The target is a ribosomal protein eL8/eL30/eS12/Gadd45 domain-containing protein from a Gemmatimonadota bacterium.

Target sequence: MQATAQAPQQQQRKARRRVRDDPRGGLGTRPAKSVTMSAAQWVKVRGLLGLGLRARSVVVGVEQVKAAVGKRSVRLTLVADDAAENSRTKVLPLLAARHVLVIGGVTAGDLGAAVGRETTTVVAVVDEALARGIRGALAPMSP

Starting binder sequence: SSFRERLRRDPELFRYFLEFREYFREFPDITDEDFEIVLKLFAKVFGDENVEEVREAFREFFREQ

Predicted complex (target, then binder):
């Protein structure tokens, strides 16, 4: 009697080594999931972020964003164009690895003001309804 | 209703209600889906599942204003 090890590898998981055979560093040649806002789009997004802060639907700052990514709660992020390299290297690779949308086109000062801070380098949206609203604010001009 | 009375007694909540209204005024092409998203966000701040009371209050403001 064999074990009941349902070898999912046979049925679905043979995701087929195809992908694994490549040098891993370059296989994620997926297009960067990033969008840059226009000034008009930022106005709408800024309002949504303020509403989201009160609804506890956003998290602010590199450490909170990393924790939220670890909990798989992040639906998208905004990252300030003038973010320090240190902050970028702490968060951007993780966001890319998890295929999280990164939205630019905002300064750290403007992003901070939207969420009640003087400045911030990153904000993550952790509510699906808010994320849909933000994506909707950006969609008309995205090819 | 208790939502409208809460708005009257809570200046911070009333200010956020006005922020929601101004958001819609700035972007008049908001779809019904967008409205539901914003409504759900506001209901989270209110702290319960009284989405219907919140929806009715917004309809009254948008219908006449």

All structures and binding effects described here are computed rather than measured, and may be mistaken.

## Round 1: E12R/F20I/V54A

The binder's Glu12 and Phe20, in helix 2, and Val54, in helix 4, change together. Their original contacts are unknown, since the starting design cannot be placed reliably on the target. The E12R/F20I/V54A variant is predicted to bind more avidly than the starting design and becomes the baseline. Ile20 rests against target Leu51, while Arg12 and Ala54 make no persistent contact. This hydrophobic pairing may help, but its contribution cannot be separated from those of the other substitutions.

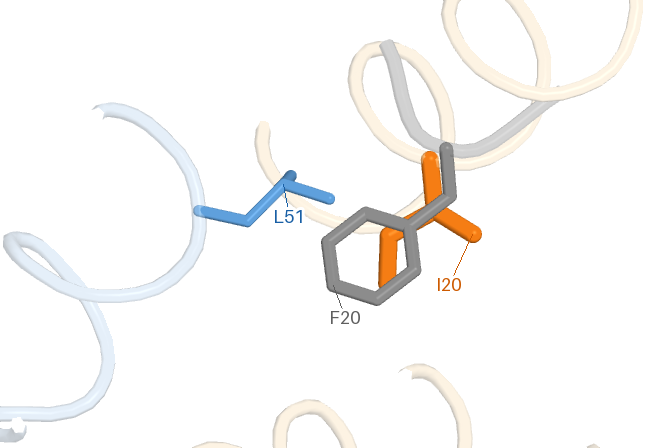
The F20I substitution near target Leu51, with the old side chain gray, the new one orange and the target blue. In every panel, a dashed line is a polar contact in that particular model; only those that persist from model to model count as bonds in the text.

## Round 2: I37Y

The binder's Ile37, in helix 3, lies against target Ala129 and Arg132. As modelled, I37Y renders the binder less sticky toward the target. Tyr37 meets target Gly133 instead, and binder Asp34 loses its salt bridge to target Lys44. The ring may be too large to sit where isoleucine does.

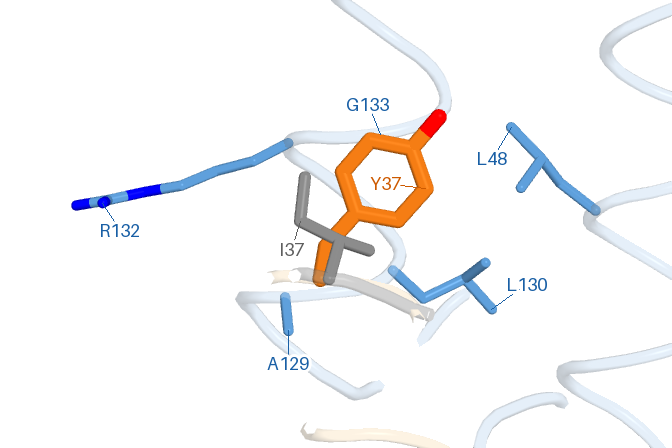
I37Y beside target Ala129, Arg132 and Gly133.

## Round 3: E33D

The binder's Glu33, in helix 3, forms a salt bridge with target Arg132. The E33D variant, set against the baseline, is predicted to be an equivalent binder and is not retained. The shorter Asp33 has no lasting target contact, which suggests that this bridge contributes little.

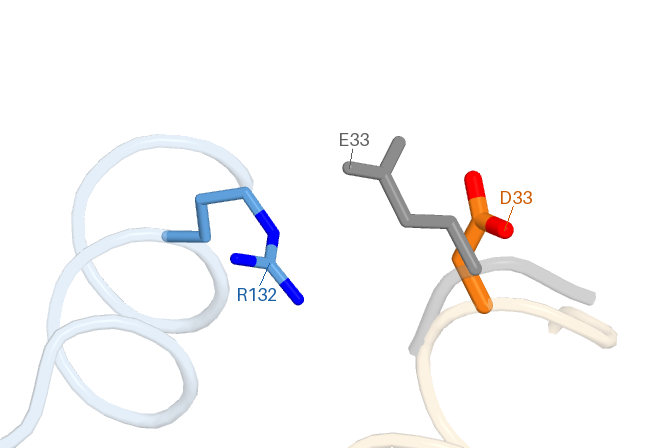
E33D and target Arg132.

## Round 4: E19W

In binder helix 2, Glu19 both leans on target Arg54 and pairs with its charge. With E19W, the modelled association seems to deteriorate. Trp19 still touches the arginine but cannot form a salt bridge. Binder Tyr16 and Val38 also lose hold of target Leu51, including the hydrogen bond from Tyr16 to its backbone. Lost charge and disruptive bulk may both be responsible.

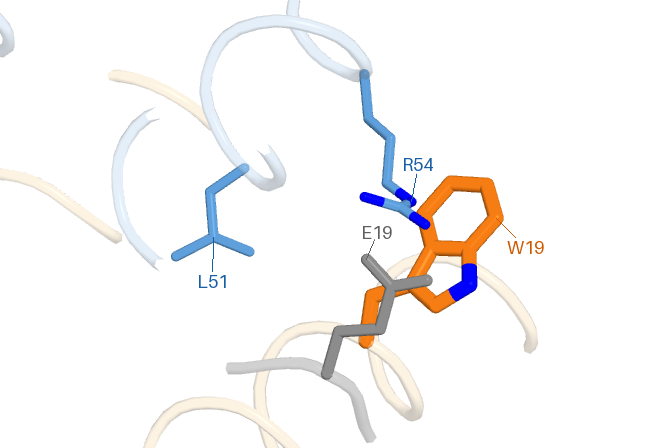
E19W with target Leu51 and Arg54.

## Round 5: L41V

The binder's Leu41, in helix 3, nestles among target Leu51, Ala55 and Leu130. After L41V, the binder is expected to show a large loss in affinity relative to the baseline. No dependable binding arrangement emerges. Valine is shorter and branches closer to the backbone, so it probably cannot fill this hydrophobic site.

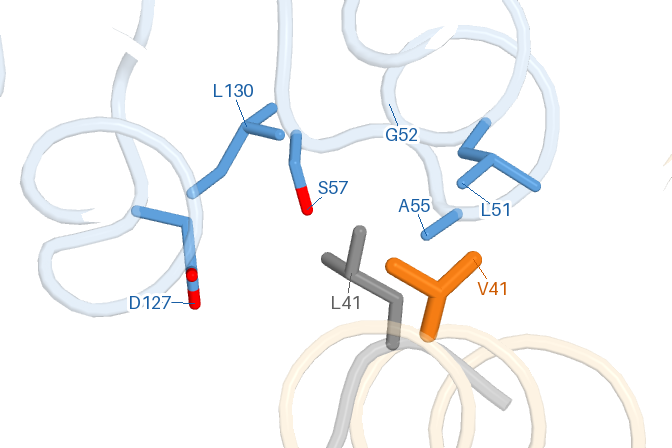
L41V among target residues including Leu51, Ala55 and Leu130.

## Round 6: E26Q

The binder's Glu26, in helix 2, only grazes target Val43 and Arg46. The E26Q substitution is predicted to strengthen binding and joins the baseline. The neutral Gln26 brushes Val43 alone, while binder Glu33 now lies against target Arg132. These marginal changes do not clearly explain the gain.

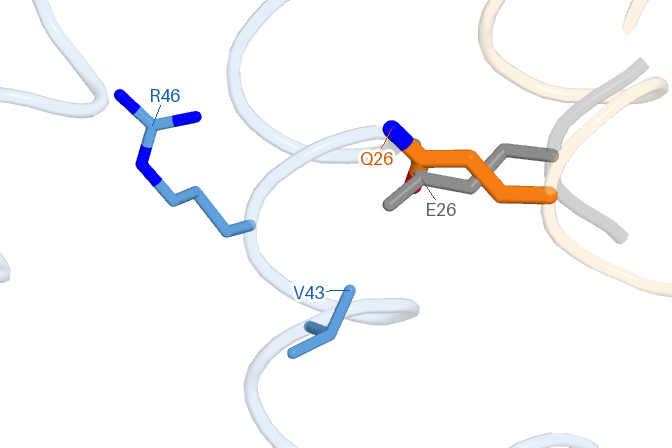
E26Q near target Val43 and Arg46.

## Round 7: I30L

Ile30, in the loop between binder helices 2 and 3, has no consistent contact with the target. The I30L variant is expected to bind more avidly than the baseline and replaces it. Leu30 lightly touches target Lys44. Elsewhere, binder Tyr23 and Glu33 cease to pack against target Lys44 and Arg132, respectively, and binder Lys40 approaches the like charge of Arg132. Leucine may suit the loop's shape better, since the contacts alone offer little explanation.

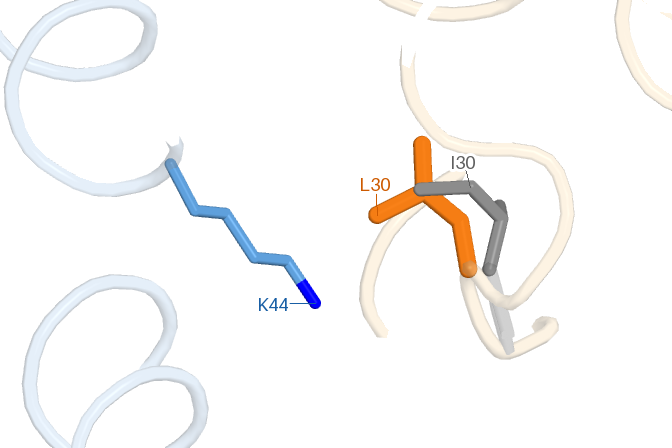
I30L beside target Lys44.

## Round 8: Y23F/V38L/V45A

The binder's Tyr23, in helix 2, covers target Gly47, Leu48 and Leu51. In helix 3, its Val38 meets target Leu51 and its Val45 meets target Ala55. As modelled, Y23F/V38L/V45A makes the binder less sticky. Phe23 keeps the ring's contacts and adds target Lys44, and Ala45 still reaches Ala55, but Leu38 only skims Leu48 and Leu51. The missing hydroxyl, looser packing at position 38 or the smaller alanine could each contribute.

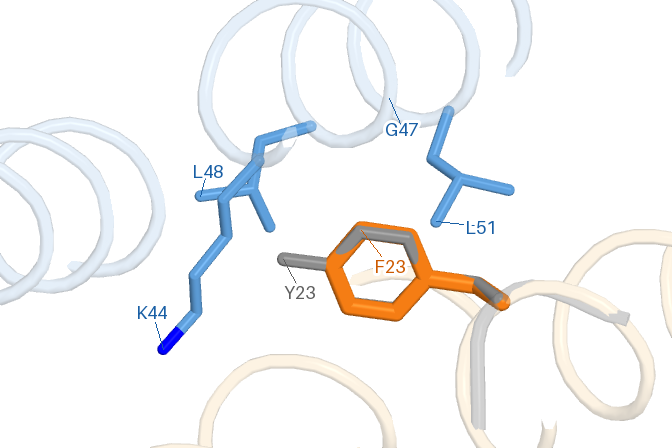
Y23F against target Lys44, Gly47, Leu48 and Leu51.

## Round 9: Y23W

The binder's Tyr23, lying over target Gly47, Leu48 and Leu51, now changes alone. Compared with the baseline, the Y23W variant is predicted to be a weaker binder. Trp23 preserves those contacts, extends to target Lys44 and hydrogen bonds to its backbone. The added contacts do not account for the loss, although the larger ring may fit with some strain.

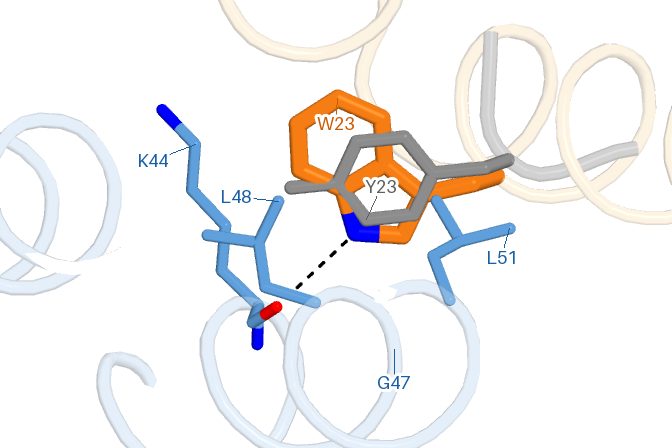
Y23W against target Lys44, Gly47, Leu48 and Leu51.

## Round 10: F27L/D34N/L41I

Phe27, in the binder's loop, rests on target Val43 and Lys44. In binder helix 3, Asp34 pairs with that lysine, and Leu41 contacts target Leu51, Ala55 and Leu130. With F27L/D34N/L41I, the computed association deteriorates sharply. Leu27 no longer reaches Val43, Asn34 has no stable partner, and Ile41 misses Ala55. Binder Lys44 gains packing against target Asp127 but loses its hydrogen bond to target Ser57. Isoleucine shares the early branching of valine, which makes position 41 a plausible but unproven cause.

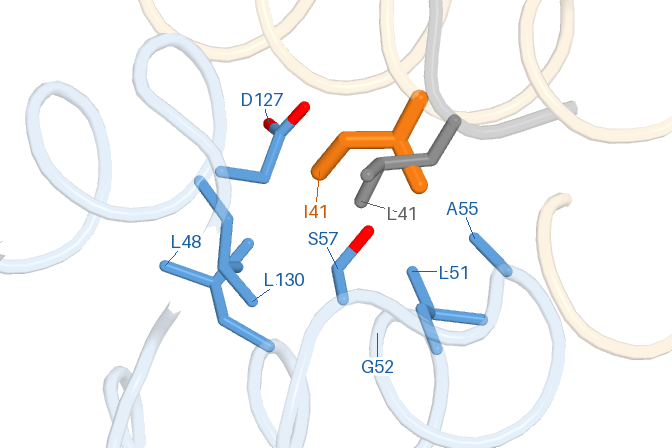
L41I among target residues including Leu51, Ala55 and Leu130.

## Round 11: E19D

The binder's Glu19 lies along target Arg54 and forms a salt bridge with it. After E19D, the binder is expected to gain affinity, and the substitution is carried forward. Asp19 keeps both interactions, while target Lys44 exchanges binder Asp34 for Asp29 as its salt-bridge partner. Unlike tryptophan, aspartate preserves the charge, and its shorter chain may hold the arginine with less loss of flexibility on binding.

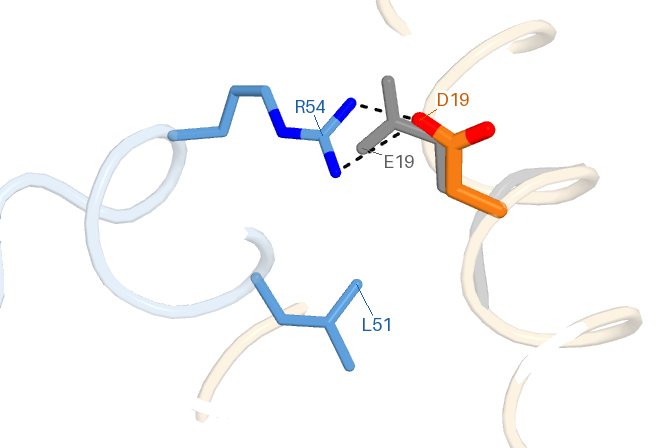
E19D with target Leu51 and Arg54.

## Round 12: D34E

In the current baseline, Asp34 of binder helix 3 has no regular target partner. The D34E substitution is predicted to leave binding essentially unchanged and is not adopted. The longer Glu34 forms a salt bridge with target Lys44. However, that lysine loses its bridge to binder Asp29, its packing with Leu30 and a backbone hydrogen bond from Tyr23. The gain and losses appear to cancel.

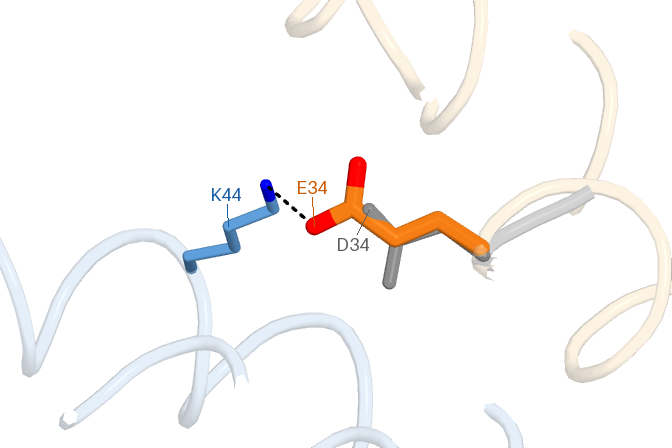
D34E and target Lys44.

## Round 13: F27N/L41F/K44L

The binder's Phe27 contacts target Val43 and Lys44, and its Leu41 sits among target Leu51, Ala55 and Leu130. Its own Lys44, in helix 3, hydrogen bonds to target Ser57 and pairs with target Asp127. The F27N/L41F/K44L variant is predicted to bind far less avidly than the baseline. Asn27 loses Val43, Phe41 trades Ala55 for target Leu48 and Ala129, and Leu44 scarcely reaches Ser57 and Asp127. Target Lys44 also abandons binder Asp29 and Leu30 for Asp34. Lost polar bonds and altered hydrophobic fit probably both matter, though no substitution can be singled out.

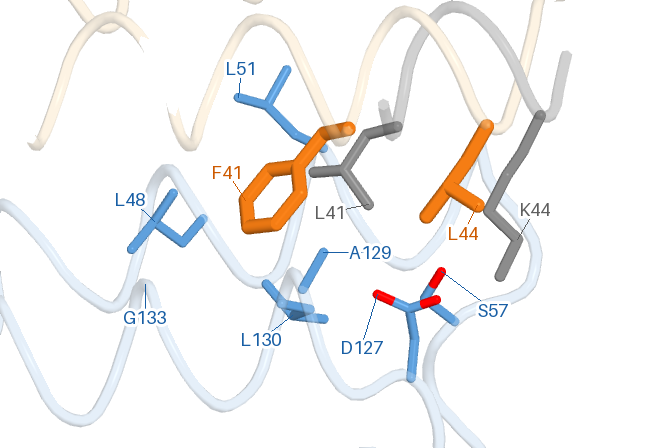
L41F and K44L with target residues including Leu51, Ser57, Asp127 and Leu130.

## Round 14: I37V

The binder's Ile37 now spans target Ala129, Arg132 and Gly133. In the prediction, I37V leaves the binder less sticky. Val37 falls short of Arg132, binder Asp19 stops packing against target Arg54, and binder Tyr23 and Asp29 lose their polar bonds to target Lys44. Taken with I37Y, this suggests a site matched to an aliphatic side chain of isoleucine's size.

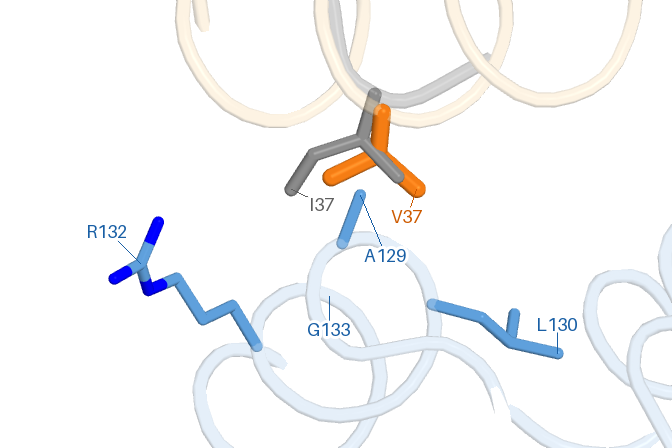
I37V beside target Ala129, Leu130, Arg132 and Gly133.

## Round 15: K44E

The binder's Lys44 engages Ser57 and Asp127 in the target's loops. Relative to the baseline, the K44E variant is computed to be a weaker binder. Glu44 touches target Ala55, forfeits both polar bonds and places a negative charge near Asp127. Replacing attraction with repulsion is the likely cause, and leucine, tried earlier in combination, likewise fails to supply those bonds.

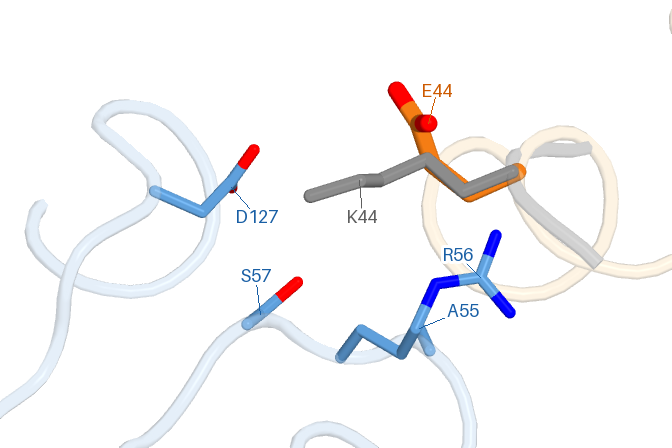
K44E near target Ala55, Arg56, Ser57 and Asp127.

## Round 16: L39Y

The binder's Leu39, in helix 3, makes no sustained contact with the target. With L39Y, the predicted association seems to worsen. Tyr39 makes none either, yet target Lys44 loses its interactions with binder Tyr23, Asp29 and Leu30 and pairs with Asp34. Any effect is presumably indirect, perhaps through the binder's internal packing, because a similar exchange accompanies D34E at no apparent cost.

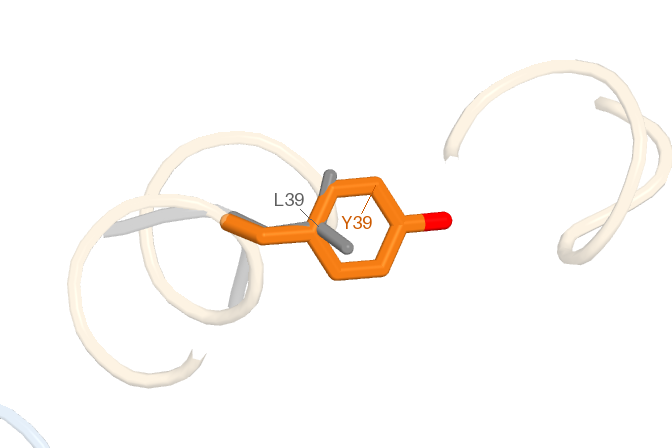
L39Y, with no target residue close enough to be drawn.

## Round 17: L30Q

Leu30, in the binder's loop, now packs against target Lys44. After L30Q, a large loss in affinity is expected. Gln30 only brushes the lysine, which also loses its hydrogen bond from binder Tyr23 and its salt bridge with Asp29. Since glutamine fares much worse than leucine and isoleucine also falls behind it, both nonpolar character and shape appear to matter in organizing this loop.

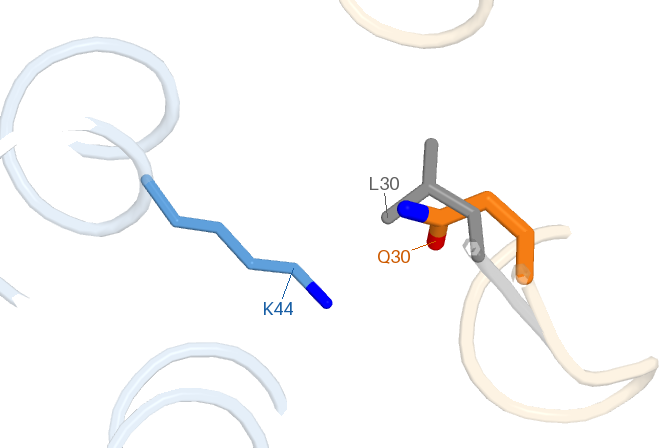
L30Q beside target Lys44.

## Round 18: V38W

The binder's Val38, in helix 3, abuts target Leu51. The V38W substitution is predicted to weaken binding greatly, and the binder can no longer be positioned with confidence. There is probably too little room for tryptophan, consistent with the poorer contact made by leucine in the earlier combined variant.

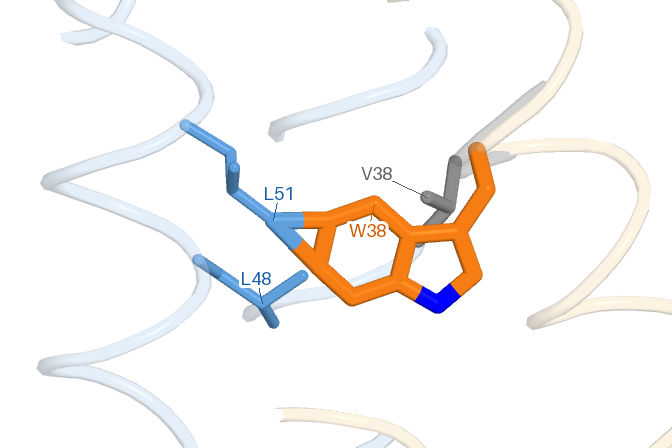
V38W near target Leu48 and Leu51.

## What the target asks of a binder

The best design is the baseline established in round 11, which carries E12R/E19D/F20I/E26Q/I30L/V54A. It is predicted to bind far better than the starting design, through a confidently modelled interface.

Final binder sequence: SSFRERLRRDPRLFRYFLDIREYFRQFPDLTDEDFEIVLKLFAKVFGDENVEEAREAFREFFREQ

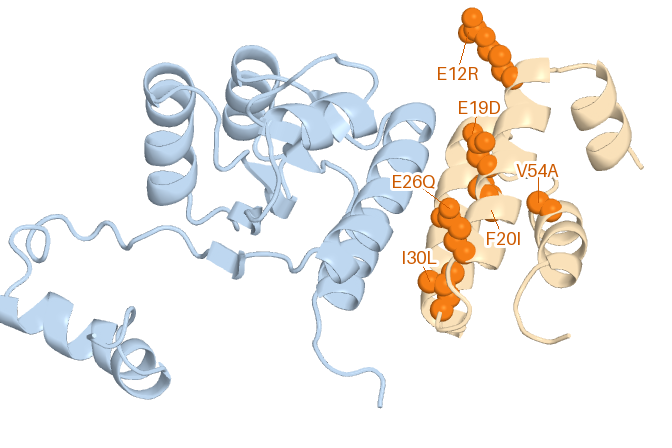
The final complex, with the target pale blue, the binder pale orange and the side chains that differ from the start as orange spheres.

The predictions favor a closely fitted hydrophobic center around target Leu51, formed by binder Tyr16, Ile20, Tyr23, Val38 and Leu41. Leucine at position 41 also reaches target Ala55 and Leu130, while valine is preferred at 38 and tyrosine at 23. Beside this center, isoleucine at 37 suits target Ala129, Arg132 and Gly133. Binder Phe27 and Val45 extend the surface to target Val43 and Ala55, though neither is tested alone.

At the edges, the predictions favor a short acidic side chain at binder position 19 for target Arg54 and a lysine at 44 for target Ser57 and Asp127. Glutamine is preferred to glutamate at 26, and leucine at 30 supports target Lys44 alongside binder Tyr23 and Asp29. Positions 33 and 34 accept either acidic residue.

The predictions disfavor larger rings at binder positions 19, 23, 37 and 38, and at 39 even without direct contact. They also argue against shortening 37 or 41, placing a polar residue at 30, or reversing the charge at 44.